Client: The target is putative enoyl-CoA hydratase 1 from Shimia: MISRILKLEDGVGCEFGLSKWVQIEPSMITAFAQATGEQPESSAPDVAPSFLTLSLLSQMIADAVPRTEAESTGINYGFDRVRFVTPVIAGAEIRGRFTLAKYAEPQPGVIETQWNVTVEIKDEEKPALVAQWKNLRFEKDTATLAQAS

The starting nanobody, numbered sequentially along the chain, is: QVQLVESGGGLVQPGGSLRLSCAASGFTLSTYAMGWFRQDPGKEREFVAALNPFSGKAAYADSVKGRFTISRDNAKNTLYLQMNNPKPEDTAVYYCARGTYQRWVLYISDFGYWGQGTQVTVSS

A model of the two together, with the target as the first chain:
């Protein structure tokens, strides 16, 4: 059962999906601080760093966008915009909502996608962040793939 | 529990029309990819049409494009396939399917839930 029925470009302008909910654990905040060399606020360090929340987009896109069998992993190509809207407190649940805004093939075998991303906070009206996120994807060797029928 | 129940199959003349229905229960239809597939005995299931989640953008196999229309009625939680100008090669068991997750689908393997099927026979 490997027949492709739809292409990514068929979804331009459409919401592609929702990630699973991710609960922000205090240990994630500590691990992020360790990895970046940041010291948490000593008195009340229960607010997730905004860059921790942003970094989770890589996990969220894997939930919200289906994998292709012929595709290599995508590369973070940058952002046209990021706006941090609402602080995320330890224990909160967040998820990504992904809309495919643009699809281009600037060179043969090089695919550029742009995502409008809203990171929602469970039970809150305002999001944690909104972003315009660019990814590059490279098609694997175009040597024949046997397609089951 | 997730259930998909097809109905509306039967005998149709070439050039006529037939409308298949798929009553869905146990989930909100509009938040999942939904599809129609068909199968001849001894062959693999063939893609016919899909609605992707949320916006419900439709896609069709080339063999049915312009003749079949997939749609949904969110209030009735029901998926439809309008089959106009059917041909003898459209004869098959037609299956309703739902994507496993609340996201866009690319492959038949992205569909995790299936109905029991309804027979469509186009007279030759």

Consultant: All the structures and binding changes here come from prediction, not measurement.

Client: What is the predicted verdict on A59F+I108V+F111L: tighter, looser or the same?

Consultant: Far looser, with no reliable bound structure. Originally, Ala59 in CDR2 rests on the target's Leu6, while in CDR3 Ile108 hydrogen-bonds backbone to backbone with its Ser3 and Phe111 covers its Ile5. Crowding at 59 or lost bulk in CDR3 could be responsible. The starting nanobody remains the working design.

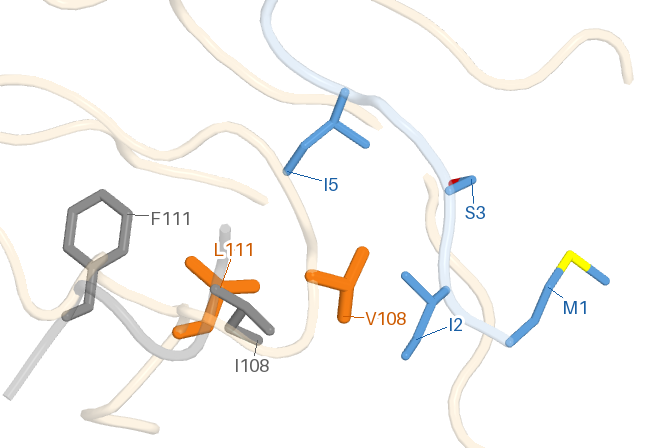
I108V and F111L near the target's Ile2, Ser3 and Ile5, with old side chains gray, new ones orange and target residues blue. Each close-up shows one of several predicted models, with close polar atoms joined by dashes; some don't hold up in repeat predictions, and the text doesn't count them.

Client: Would A50N+Y107V be a stronger or weaker candidate?

Consultant: Much weaker, the predictions suggest. Ala50 has no consistent contact, but Tyr107 lies against the target's Ile2, Arg4, Thr68 and Glu69 and hydrogen-bonds to the Glu69 backbone. Valine has less reach and no hydroxyl, though without a dependable model the cause stays open. Neither mutation is kept.

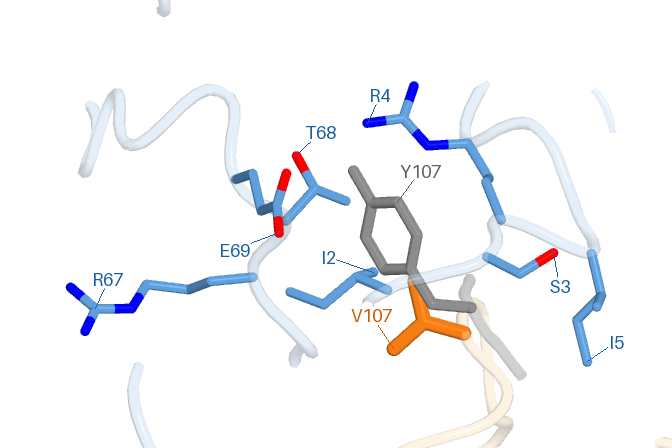
Y107V beside the target's Ile2, Arg4, Thr68 and Glu69.

Client: Evaluate A50N+S55G+Y107V: better, worse or equivalent?

Consultant: A better binder, by prediction, and the new working design. Asn50 reaches the target's Ile5, Val107 retains Thr68 and Glu69, and the binder's Tyr101, Arg103 and Trp104 gain contacts with Lys20, Val65 and the Glu15 backbone, respectively. Only S55G separates this from the previous mutant. Ser55 merely grazes the target's Cys14 and glycine makes no lasting contact, so the rescue may come from a more flexible CDR2 backbone.

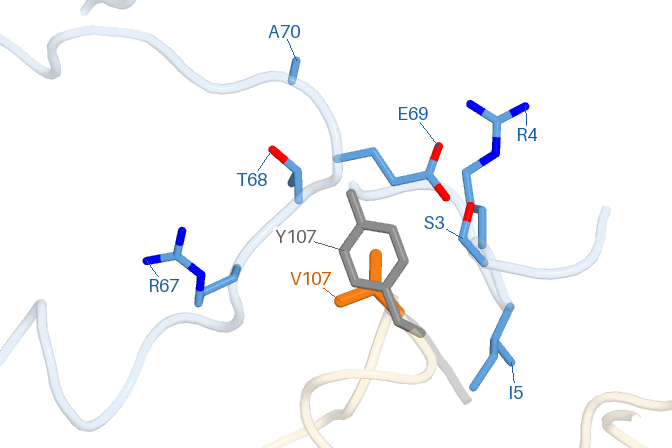
Y107V near the target's Arg4, Arg67, Thr68 and Glu69.

Client: How does V107I+I108V compare with the working design in predicted affinity?

Consultant: It outperforms it, and both mutations carry forward. Ile107 adds the target's Arg67 to Thr68 and Glu69, plausibly because its extra carbon reaches arginine's aliphatic stem. Val108 preserves isoleucine's packing on the target's Ser3 and Ile5 and the Ser3 backbone bond. The contacts point toward 107, but neither mutation is tested alone.

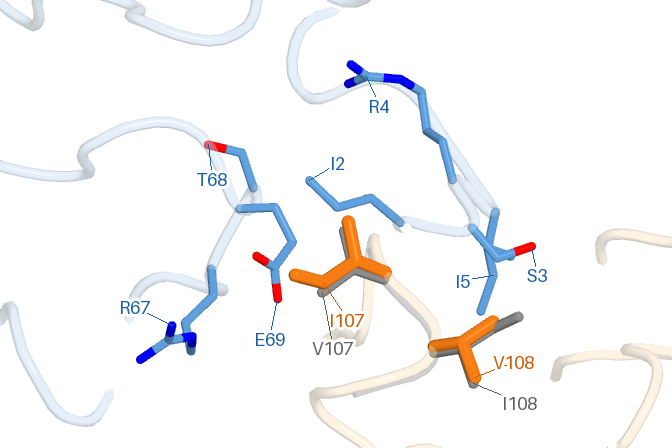
V107I and I108V with the target's Ser3, Ile5, Arg67, Thr68 and Glu69.

Client: Is W104Y+I107Y predicted to bind tighter, looser or the same?

Consultant: Far looser, so it is dropped. Trp104, in CDR3, spreads over the target's Leu6, Gly11, Cys14 and Phe16. Tyrosine keeps the backbone bond to Phe16 and picks up Pro66, but loses Leu6, Gly11 and the Glu15 hydrogen bond, perhaps because it lacks the broad indole and its NH. Tyr107 recovers the target's Arg4 and the Glu69 hydrogen bond while giving up Arg67.

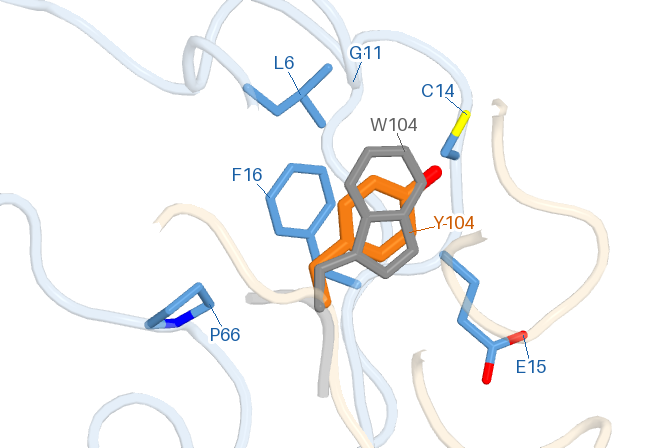
W104Y among the target's Leu6, Gly11, Cys14, Glu15 and Phe16.

Client: Would P53L+F54L+Y101F make a stronger or weaker candidate?

Consultant: Far weaker, it seems, and no credible complex is predicted. In the working design, which stays, Phe54 in CDR2 lies along the target's strand from Glu15 to Leu18, Pro53 brushes Glu15, and Tyr101 meets Lys20. Losing the flat ring at 54 or proline's rigidity could unsettle that loop.

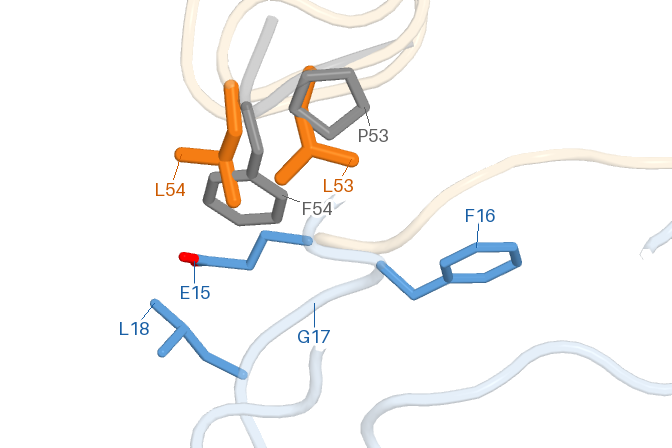
P53L and F54L beside the target's Glu15, Phe16, Gly17 and Leu18.

Client: How do you rate Q102P+W104Y+I107Y?

Consultant: A much worse binder in the predictions, and not retained. Gln102 makes a backbone hydrogen bond with the target's Leu18; proline, which has no amide hydrogen, loses it and only skims Gly17. Tyr104 again lacks the Glu15 bond, and the binder's Asp110 loses its bond to the Arg67 backbone. The two tyrosines already fare badly without proline, so its share is unclear.

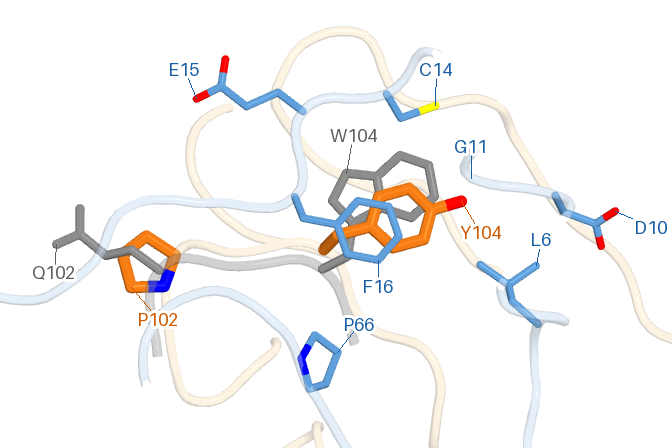
W104Y and Q102P, shown with the target's Leu6, Cys14, Glu15 and Phe16.

Client: Where does the expected affinity of F54W+V108I+S109G stand?

Consultant: It closely matches the working design, which stays. Trp54 covers the same target stretch as phenylalanine, Ile108 repeats valine's contacts, and neither serine nor glycine at 109 engages the target consistently. The binder's Gln102 gains packing on Leu18 without evident benefit. Either aromatic appears to suit 54.

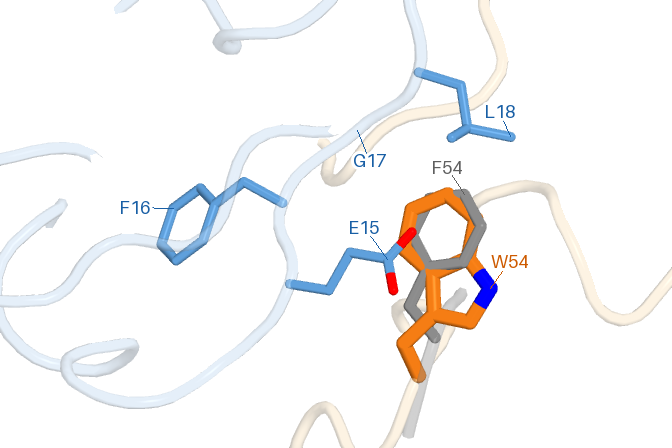
F54W against the target's Glu15, Phe16, Gly17 and Leu18.

Client: Your verdict on F54V+V105L?

Consultant: Far looser by prediction, with no trustworthy placement on the target, so it is discarded. Val105 hardly touches the target's Ile5, whereas Phe54 spans Glu15 to Leu18. A short, branched valine probably cannot cover that strand, although leucine at 105 might also disturb CDR3.

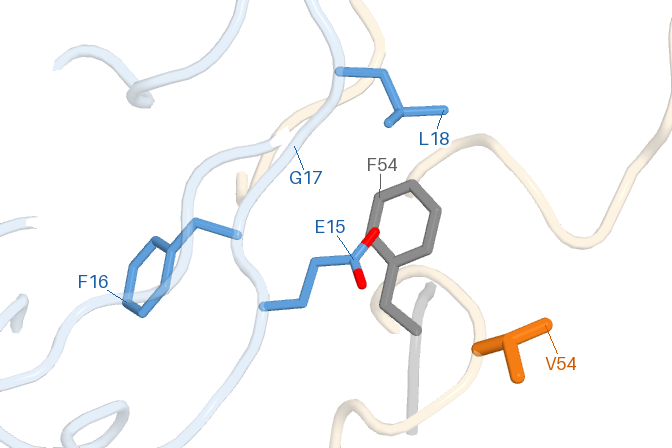
F54V, with the mutant laid onto the earlier design's pose, beside the target's Glu15 to Leu18.

Client: Is Y101L+Q102G+L106I a stronger or weaker prospect?

Consultant: Much weaker, it appears; the predicted complex is unreliable, and nothing carries forward. Leu106 pairs its backbone with the target's Ile5 and Leu6 and nestles among Leu6, Leu8, Phe16 and Pro66. Isoleucine branches nearer the backbone and may fit this hydrophobic patch poorly. Glycine could also loosen the bond from 102 to the target's Leu18, and Tyr101's contact with Lys20 is at stake too.

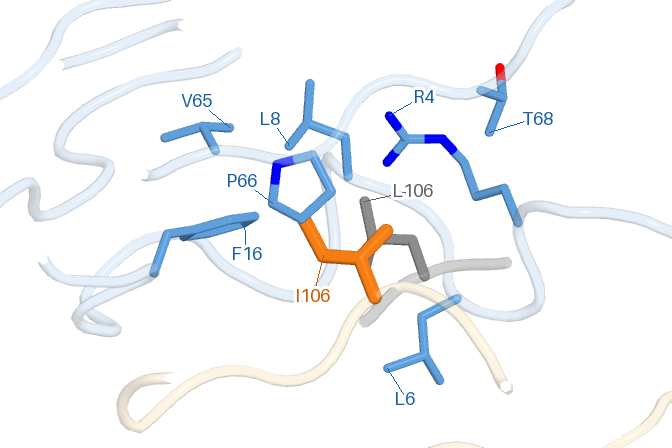
L106I among the target's Leu6, Leu8, Phe16 and Pro66.

Client: Evaluate F54W+L106F+D110G.

Consultant: A far worse binder, as modelled, so it is set aside. Gly110 forfeits aspartate's salt bridge and hydrogen bond with the target's Arg67, and the binder's Ile107 loses Arg67 too. Phe106 keeps the backbone pairing but trades the target's Pro66 for Lys7. Trp54 holds the usual contacts and is tolerated in an earlier mutant, so suspicion falls on 106 and 110.

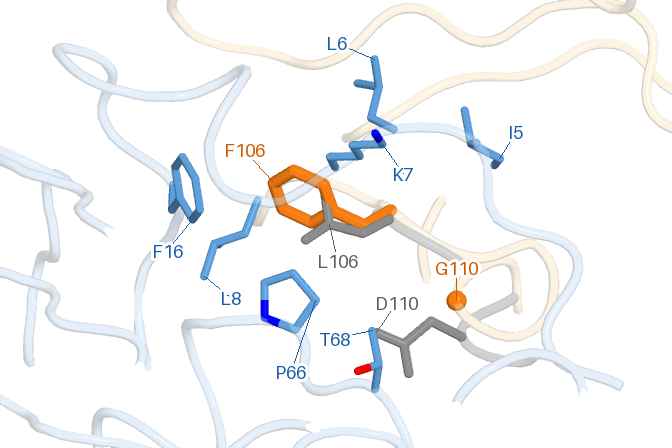
L106F and D110G, shown with the target's Leu6, Lys7, Leu8, Phe16 and Pro66.

Client: How does F54I+Y101D+D110N compare in predicted affinity?

Consultant: It falls far short of the working design, which stands, and yields no convincing complex. It removes the ring lying on the target's Glu15 to Leu18, the tyrosine beside Lys20 and the charge paired with Arg67. Asparagine can hydrogen-bond but cannot form a salt bridge. These effects cannot be separated.

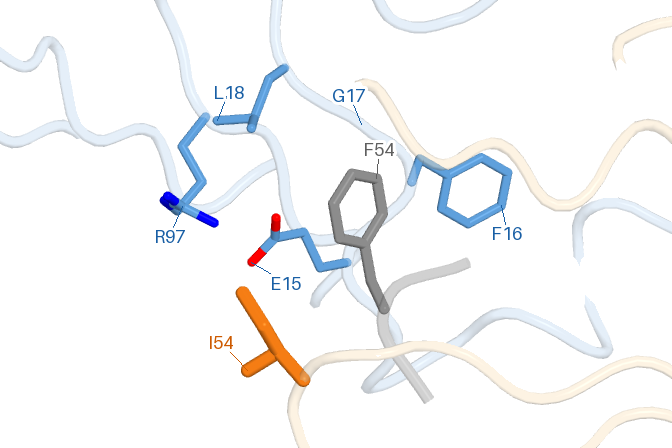
F54I near the target's Glu15 to Leu18 and Arg97.

Client: Tighter, looser or the same for F54D+K57G+Y101A?

Consultant: Predicted far looser, without a dependable binding geometry, and not adopted. Lys57 has no persistent contact in the working design, and Tyr101 meets only the target's Lys20. The likeliest problem is Asp54, which replaces a hydrophobic ring with a negative charge near the target's Glu15.

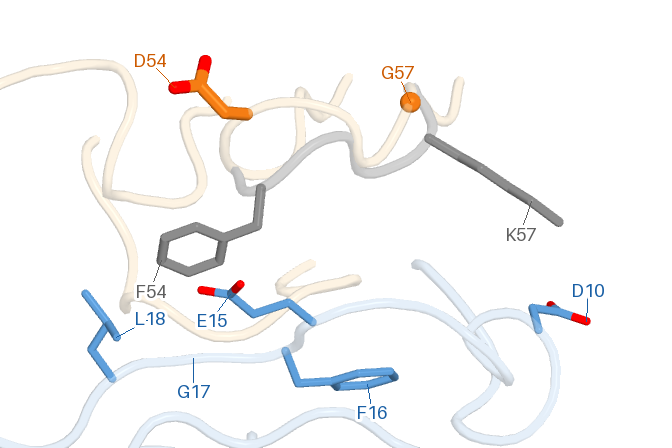
F54D and K57G, with the mutant laid onto the earlier design's pose, near the target's Asp10 and Glu15 to Leu18.

Client: Would N50S+Y101G+Q102E be stronger or weaker?

Consultant: Stronger, the predictions indicate, and it becomes the working design. Glu102 keeps the backbone bond with the target's Leu18 and adds packing there. Yet Ser50 withdraws almost entirely from the target's Ile5, Gly101 gives up Lys20, and the binder's Arg103 loses hydrogen bonds to Ala62 and Val65. The contacts don't explain the gain, but they suggest Tyr101 is dispensable.

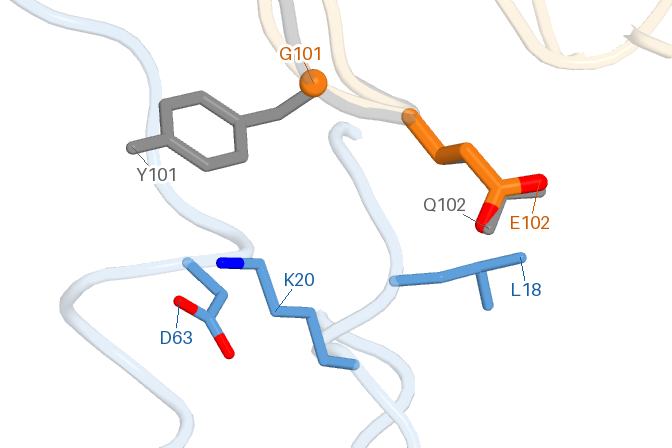
Q102E and Y101G near the target's Leu18, Lys20 and Asp63.

Client: Is I107L+S109D better, worse or equivalent?

Consultant: Equivalent, by prediction, so the working design is unchanged. Leu107 keeps isoleucine's contacts with the target's Ile2, Arg67 and Thr68 and adds Arg4. Asp109 settles against Ile2, which serine only brushes, and the binder's Arg103 no longer sits near the like-charged Arg67. These shifts bring no apparent net benefit.

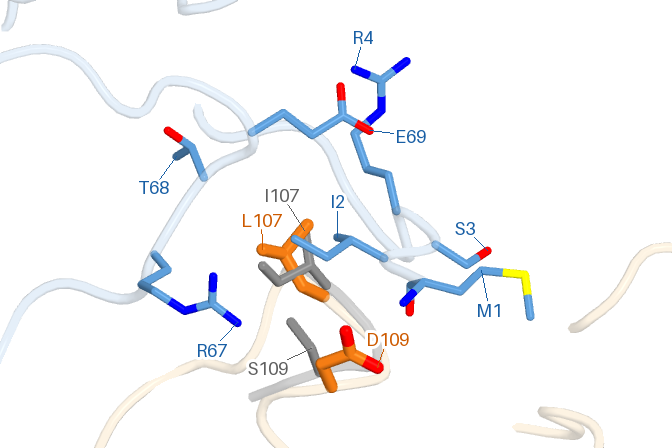
I107L and S109D with the target's Ile2, Arg4, Arg67 and Thr68.

Client: Which design is best overall?

Consultant: The one carrying A50S+S55G+Y101G+Q102E+Y107I+I108V, predicted to bind far better than the start, with a confidently modelled interface. Its sequence is: QVQLVESGGGLVQPGGSLRLSCAASGFTLSTYAMGWFRQDPGKEREFVASLNPFGGKAAYADSVKGRFTISRDNAKNTLYLQMNNPKPEDTAVYYCARGTGERWVLIVSDFGYWGQGTQVTVSS

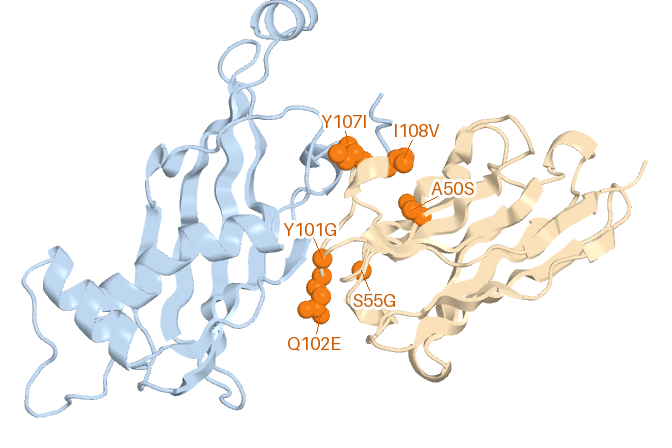
The whole final complex, target pale blue and binder pale orange, with side chains that differ from the start as orange spheres.

Client: What does this target want from a binder?

Consultant: The predictions favor a CDR3 that pairs its backbone with the target: 108 with Ser3, 106 with Ile5 and Leu6, 104 with Phe16, and 102 with Leu18. They favor tryptophan at 104 over the target's Cys14 and Phe16, leucine at 106 in the neighboring hydrophobic patch, and an acidic Asp110 opposite Arg67. Isoleucine or leucine suits 107, and valine or isoleucine suits 108. In CDR2, they favor phenylalanine or tryptophan at 54 along the target's strand, followed by glycine at 55. The binder's Phe47, Phe111 and Ala59 supply further packing on the target's Ile5 and Leu6.

The predictions argue against nonaromatic residues at 54, proline at 102, tyrosine at 104, isoleucine or phenylalanine at 106, and removing the charge at 110. Each of those appears only alongside other mutations, so these warnings remain inferences.